# A nanobody against a GIY-YIG domain protein

Hydrophobic side chains favor burial, while charged ones need water or a polar partner. A site that mixes the two asks a binder to satisfy both within a small area. The site considered here, on a GIY-YIG catalytic domain-containing protein from Bacillota, is such a mixture, spread over a helical stretch and a neighboring loop.

Target sequence: MDRKKELKEQYKQMKSEMGIFAVRTKDGTKYFLETTQNLKGKINSTRFQLQHGSHPNKAMQNEWNQRGENNFVIEILEKLEYDKDDETKTDYSEELSIMKMLWEEKLNKN

Starting nanobody sequence: EVQLVESGGGLVQPGGSLRLSCAASRFSLNKYAMYWVRQAPGKGLEWVSEIIVWIGTTKYPDSVKGRFTISRDNAKNTLYLQMNSLRPEDTAVYYCAARDLRLVLRRRRDRLYRGQGTLVTVSS

Computed backbone of the complex, before any changes:
């Protein structure tokens, strides 16, 4: 295996993926959208919080408790790419806010 | 498709003020990054203001910062550029421009919509 290719793949894995995910019922009648600069970590912490009754979004927690975990899906909707032209940029909250608005509009029209 | 019509240009003395308007139709300002750009005689395009309407963030280059203010009226679907303390080097054709936020998020540079422009002349 090419050492240079191996190091490149390690770097990609270390860089947190960012974007928007949904906590939704399997029948699609309820959904909650969340954005984050760390999809893996936020999804894991969200699942843990819901399982232990401690999620700060009370509406989400109540729906989870009422329907049960087996009737929910937590899924990534879209990833936001890092700015390749500005490697010093660390705050993507504005872009994530825009992404959330566009997804909310898309899902409300369906 | 997207339609942008600029107005408000004219002749003004150095130190004066003008307010440009851009009437937008066939799209909502909330879903676009909106710009003012200008082209001075014999020169290329220079951006002079940006607003991402949904979040309200504005940006200006140093050449106009503190003198120009971009704003909007969402009910009229209209973009404005308030230009104060005008200088002879601000003389240019000013264009309103728009780029779909979905393209902005994906870092796509194509599909910049632009109006026909309005002439601003700053001269004694």
């Amino acid at each position: 295996m090419d050492r240079k290719k191996e190091l490149k793949e390690q770097y990609k894995q270390m860089k947190s993926e960012m974007g928007i995910f949904a906590v939704r019922t399997k029948d699609g009648t309820k959904y909650f959208l969340e954005t984050t600069q760390n999809l893996k970590g936020k999804i894991n912490s969200t699942r843990f919080q819901l399982q232990h009754g401690s999620h700060p979004n009370k509406a989400m927690q109540n729906e989870w408790n009422q329907r049960g975990e087996n009737n929910f899906v937590i899924e990534i909707l879209e990833k936001l790419e890092y700015d390749k032209d500005d490697e010093t940029k660390t705050d993507y909250s504005e872009e994530l806010s825009i992404m959330k608005m566009l997804w909310e509009e898309k899902l409300n029209k369906n | 498709e997207v339609q942008l019509v600029e107005s408000g240009g004219g002749l003004v003395q150095p130190g004066g003020s003008l307010r440009l308007s851009c009437a937008a139709s066939r799209f909502s300002l909330n879903k676009y990054a909106m710009y003012w750009v200008r082209q001075a005689p014999g020169k290329g395009l220079e951006w002079v203001s940006e607003i991402i309407v949904w979040i309200g963030t504005t940006k200006y280059p140093d050449s106009v910062k503190g003198r120009f203010t971009i704003s909007r009226d969402n009910a009229k679907n209209t973009l404005y550029l308030q230009m104060n303390s005008l200088r002879p080097e601000d003389t240019a054709v000013y264009y309103c421009a728009a780029r779909d936020l979905r393209l902005v998020l994906r870092r796509r540079r194509d599909r910049l919509y632009r109006g026909q422009g309005t002439l601003v002349t700053v001269s004694s």

All structures and outcomes below are computed rather than measured, so real binding may differ. Each mutant is made from and compared with the reference, the best design so far, which at first is the starting nanobody. Its binding loops are CDR1, CDR2 and CDR3.

## CDR2 and the target helix

What does I to L at position 55, in CDR2, do? Predicted affinity holds about level, and the reference stays. Leucine rests against target E94 and I98 as isoleucine does, which fits their similar size and chemistry. Binder T57 loses its hydrogen bond to target E94 at no evident net cost.

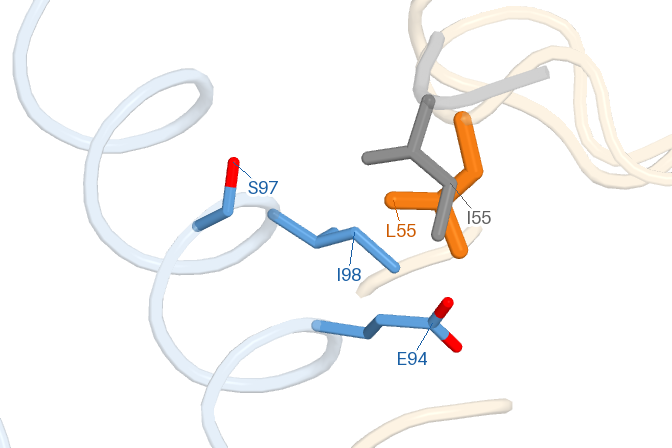
I to L at position 55 beside target E94, S97 and I98, with the old side chain gray, the new one orange and target residues blue. The close-ups each come from a single predicted structure, whose polar contacts are dashed; the text counts only contacts that most of the models share.

How does W to P at position 54, the adjacent residue, fare? The modelled interface deteriorates, and the change is dropped. Tryptophan lies against target I98 and M101, whereas the proline mutant cannot be placed reliably. Proline restricts the backbone and lacks an amide hydrogen, so it may distort CDR2.

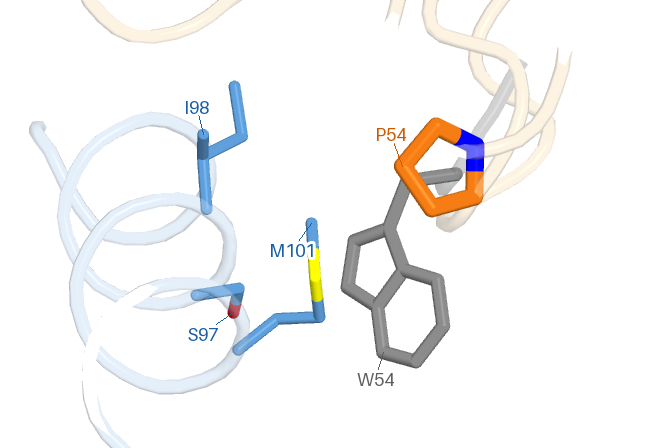
W to P at position 54, with target S97, I98 and M101.

## CDR3 and CDR2 across the helix and loop

What follows from V to W at position 104, in CDR3? Predicted affinity rises, and this mutant becomes the reference. Valine has no lasting contact with the target, but tryptophan reaches target E95 and I98, probably covering surface that the shorter side chain leaves exposed. Binder R107 also gains a salt bridge to target E95 while giving up a hydrogen bond to the backbone of target E81.

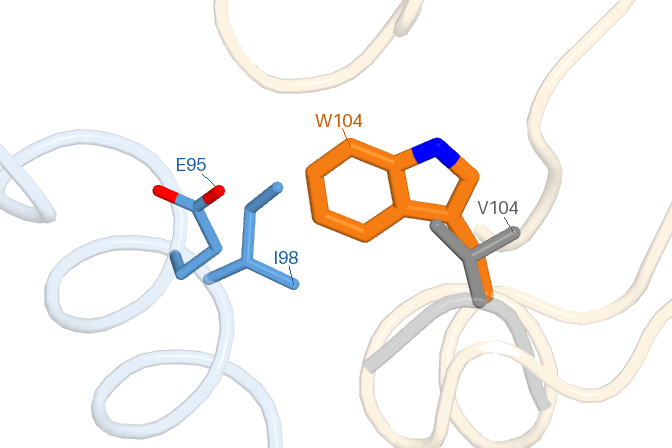
V to W at position 104, with target E95 and I98.

What if I to H at position 55 comes with R to N at position 107, in CDR3? The pair is expected to hurt and is not kept. Asparagine lacks arginine's salt bridges to target D83 and E95, and histidine meets target M101 instead of E94 and I98. The nanobody shifts: its T57 leaves target E94, its I52 reaches target M101, and its W54 reaches target L102 and E105. Lost charge pairing plausibly contributes, but this mutant does not separate the changes.

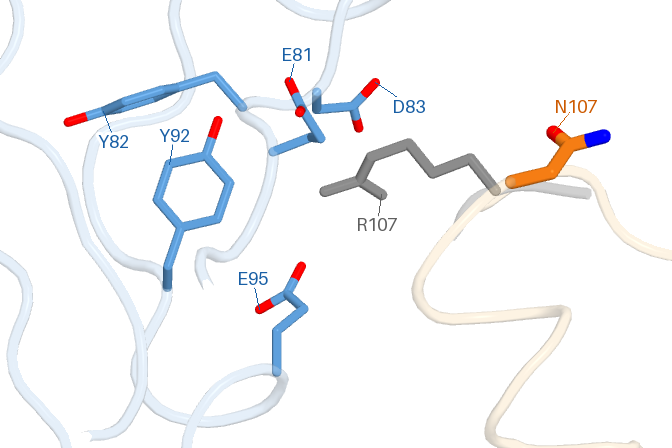
R to N at position 107, with target E81, Y82, D83, Y92 and E95.

How does the interface respond to L to K at position 105, in CDR3? The modelled interaction gets far weaker, so leucine stays. It nestles against target E95, I98 and M99, while the lysine mutant has no dependable binding orientation. Despite the acidic residues nearby, burying a charge in this largely hydrophobic spot is probably costly.

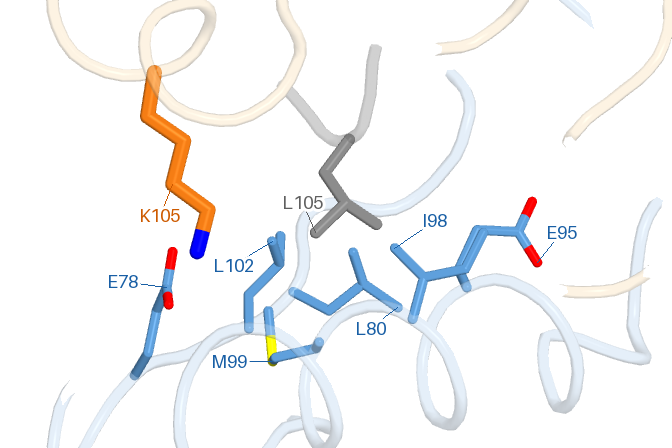
L to K at position 105, laid onto the reference pose, with target E78, L80, E95, I98, M99 and L102.

What does I to L at position 55 do with binder W104 present? The modelled interface improves, and leucine joins the reference. Either side chain touches target E94 and I98, and binder T57 loses its hydrogen bond and packing with E94, so the contacts do not explain the gain. The same change can rank differently in different backgrounds.

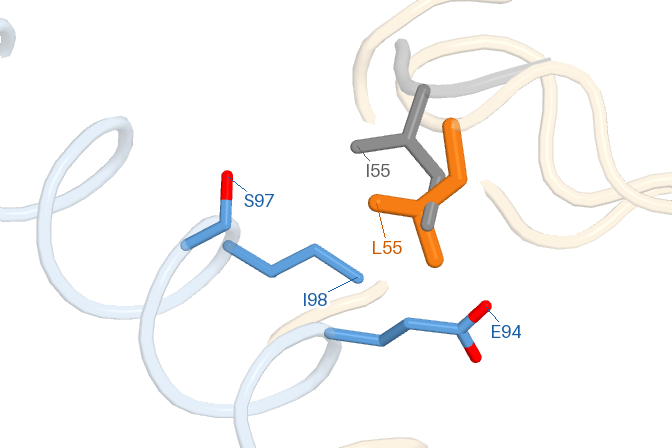
I to L at position 55, with target E94, S97 and I98.

What about R to L at position 99 together with R to K at position 106, both in CDR3? The combination is predicted to be advantageous, and both changes are carried forward. Position 99 has no stable target contact before or after. Lysine at 106 gives up arginine's salt bridge to target E78, while binder K59 forms one with target E94. The benefit may be indirect, and neither change can be credited alone.

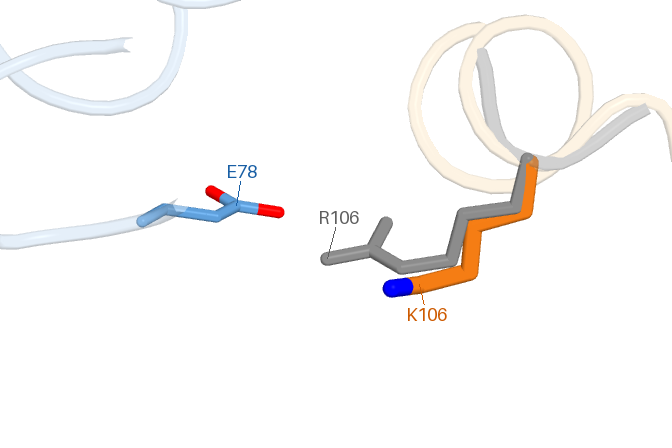
R to K at position 106, with target E78.

What happens with W to A at position 54 plus R to Q at position 102, in CDR3? The pair is predicted to be tolerated, without a clear gain, so the reference stands. Tryptophan spans target S97, I98 and M101, of which alanine retains only M101. Glutamine leans on target L102 just as arginine does, suggesting that this contact needs no charge.

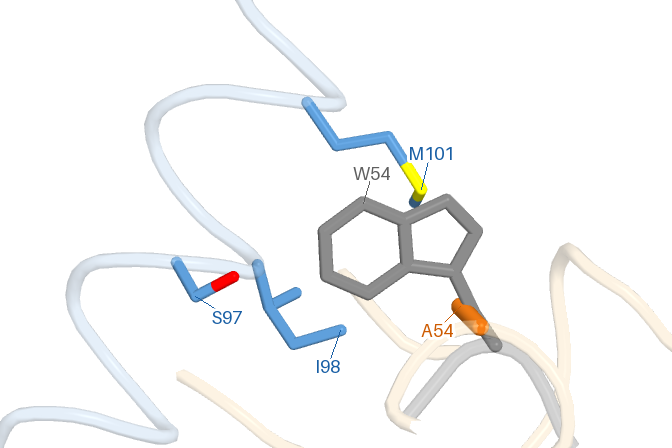
W to A at position 54, with target S97, I98 and M101.

Where does R to Y at position 107 lead? Predicted affinity falls sharply, and arginine is retained. It lies against target D83 and forms salt bridges with D83 and E95, linking the target's loop and helix. The tyrosine mutant yields no trustworthy placement. Its rigid, neutral ring cannot replace that charge pairing and may also fit poorly.

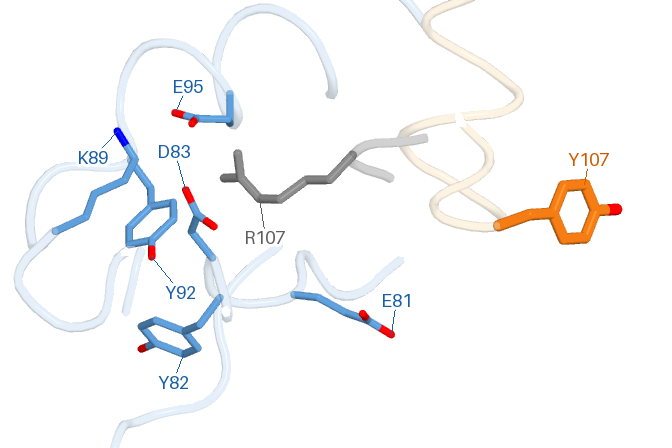
R to Y at position 107, laid onto the reference pose, with target E81, Y82, D83, K89, Y92 and E95.

How do W to Y at position 54 and L to R at position 55 perform together? The modelled interaction gets weaker, and neither is adopted. Tyrosine keeps target M101 but loses S97 and I98. Arginine preserves the contacts with target E94 and I98 and adds packing and a hydrogen bond at S97, while binder T57 hydrogen bonds to E94 again. The new polar contacts may not repay reduced hydrophobic burial, though either change could be responsible.

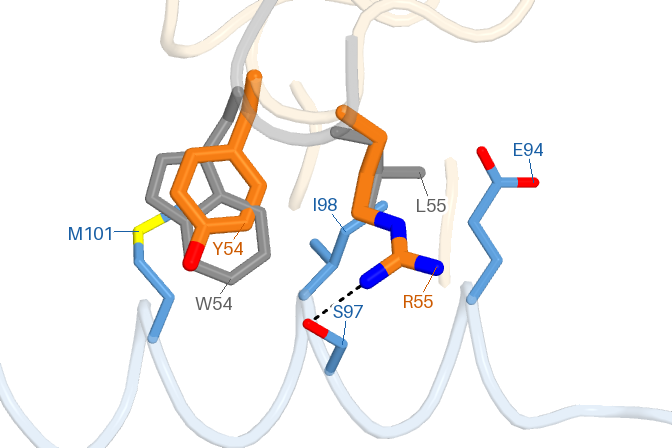
W to Y at position 54 and L to R at position 55, with target E94, S97, I98 and M101.

Does L to A at position 112, in CDR3, make a difference? Predicted affinity barely moves, leaving the reference as it is. Neither residue steadily engages the target, which probably explains why the shorter side chain serves about as well.

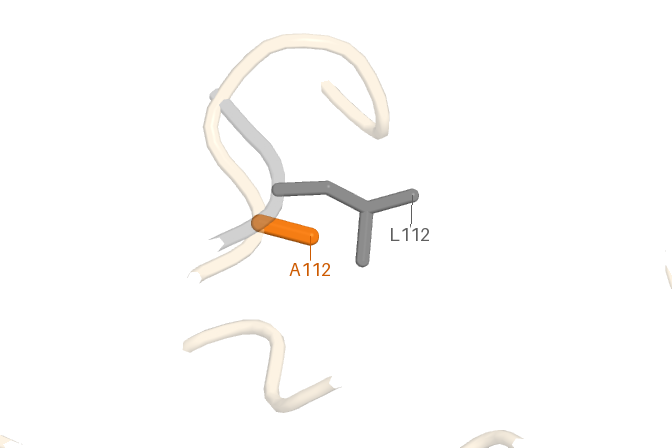
L to A at position 112, with no target residue near enough to draw.

What is the effect of L to N at position 55? It is expected neither to help nor to hurt much, and leucine stays. Asparagine trades packing against target E94 and I98 for a hydrogen bond to E94. That glutamate also gains a hydrogen bond from binder T57 and contact with binder W104, which may help offset the lost packing.

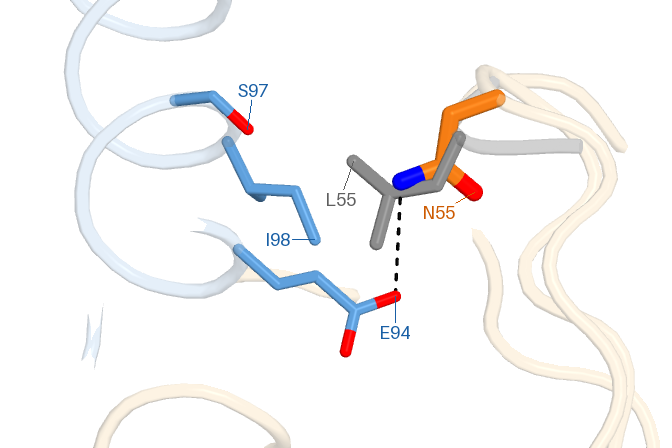
L to N at position 55, with target E94, S97 and I98.

And R to G at position 107? This change is predicted to be damaging and is set aside. Without a side chain, glycine loses the salt bridges to target D83 and E95 and offers nothing in their place. Together with the asparagine and tyrosine mutants, this suggests that a long, positively charged side chain matters here.

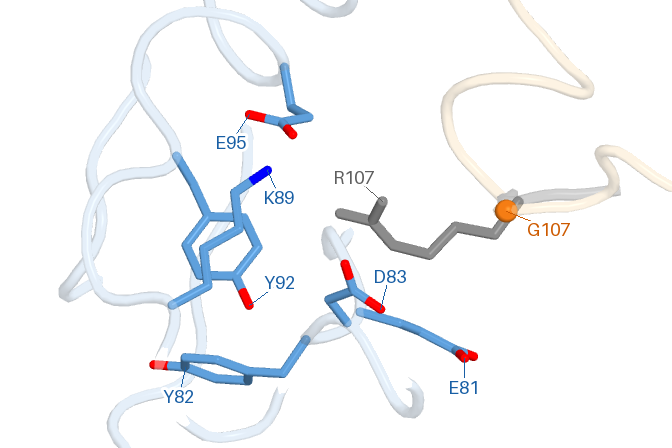
R to G at position 107, with target E81, Y82, D83, K89, Y92 and E95.

## CDR1 and CDR2 along the helix

What does W to A at position 54 do on its own? The modelled interaction is about as strong as before, and the reference is unchanged. Alanine again keeps target M101 while losing S97 and I98, and binder W104 picks up target E94. The large ring appears dispensable here, supporting a backbone explanation for the proline result.

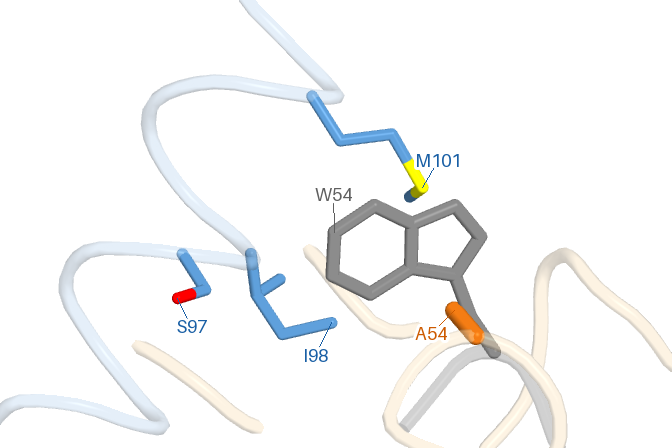
W to A at position 54, with target S97, I98 and M101.

How does K to S at position 31, in CDR1, compare? Predicted affinity stays much the same, so lysine remains. Serine loses the salt bridge to target E105 and makes no steady replacement contact. That bridge may be worth little because water competes for its charges.

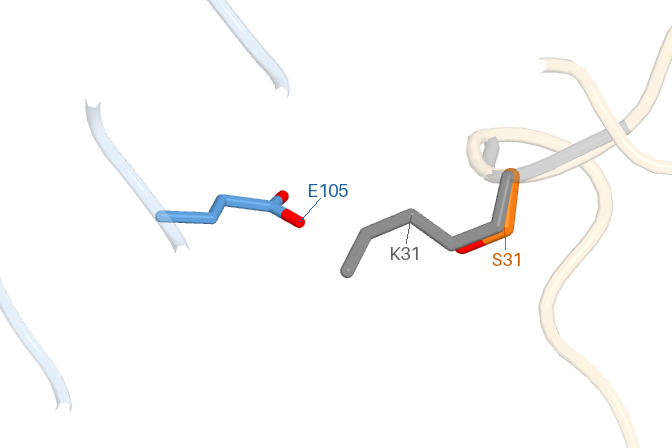
K to S at position 31, with target E105.

What comes of I to L at position 52, in CDR2? The modelled interface is about as good, and the change is not taken up. Isoleucine only grazes target I98, whereas leucine settles against target E94, as does binder W104. Binder T57 gains a hydrogen bond to E94, but binder K59 approaches the similarly charged target K89. These effects may cancel.

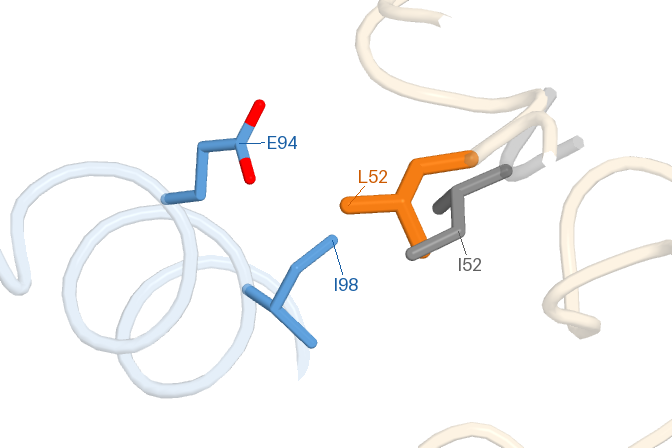
I to L at position 52, with target E94 and I98.

## The whole interface

The best design carries I to L at position 55, R to L at position 99, V to W at position 104 and R to K at position 106. Its modelled interaction is far stronger than that of the start, and its interface is predicted with confidence.

Final nanobody sequence: EVQLVESGGGLVQPGGSLRLSCAASRFSLNKYAMYWVRQAPGKGLEWVSEIIVWLGTTKYPDSVKGRFTISRDNAKNTLYLQMNSLRPEDTAVYYCAALDLRLWLKRRRDRLYRGQGTLVTVSS

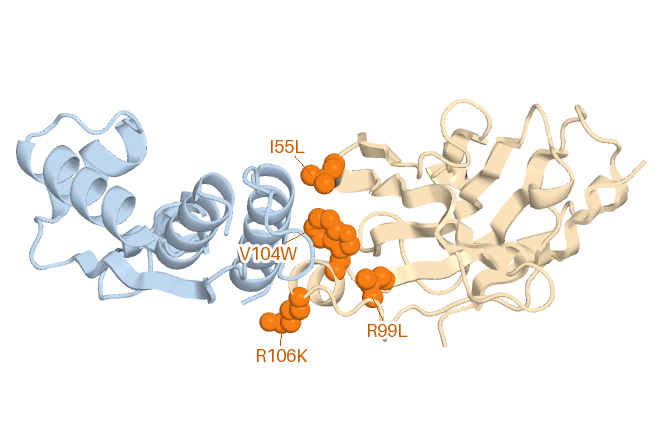
The final complex, with the target pale blue, the binder pale orange and side chains that differ from the start as orange spheres.

The predictions favor hydrophobic cover around target I98, flanked by positive charge. The clearest preferences lie in CDR3: a large aromatic at 104 against target E95 and I98, leucine at 105 reaching target M99, and arginine at 107 bridging target D83 and E95. Binder L101 on target I98 and binder K59 paired with target E94 also take part, though neither is varied.

Elsewhere the predictions allow more freedom. With W104 present, binder position 55 favors leucine over isoleucine, and a hydrogen-bonding asparagine does about as well as leucine. The binder also tolerates serine at 31, leucine at 52, alanine at 54 or 112, and glutamine at 102 alongside alanine at 54. The predictions argue against proline at 54, tyrosine at 54 combined with arginine at 55, lysine at the hydrophobic position 105, and removal of the positive side chain at 107.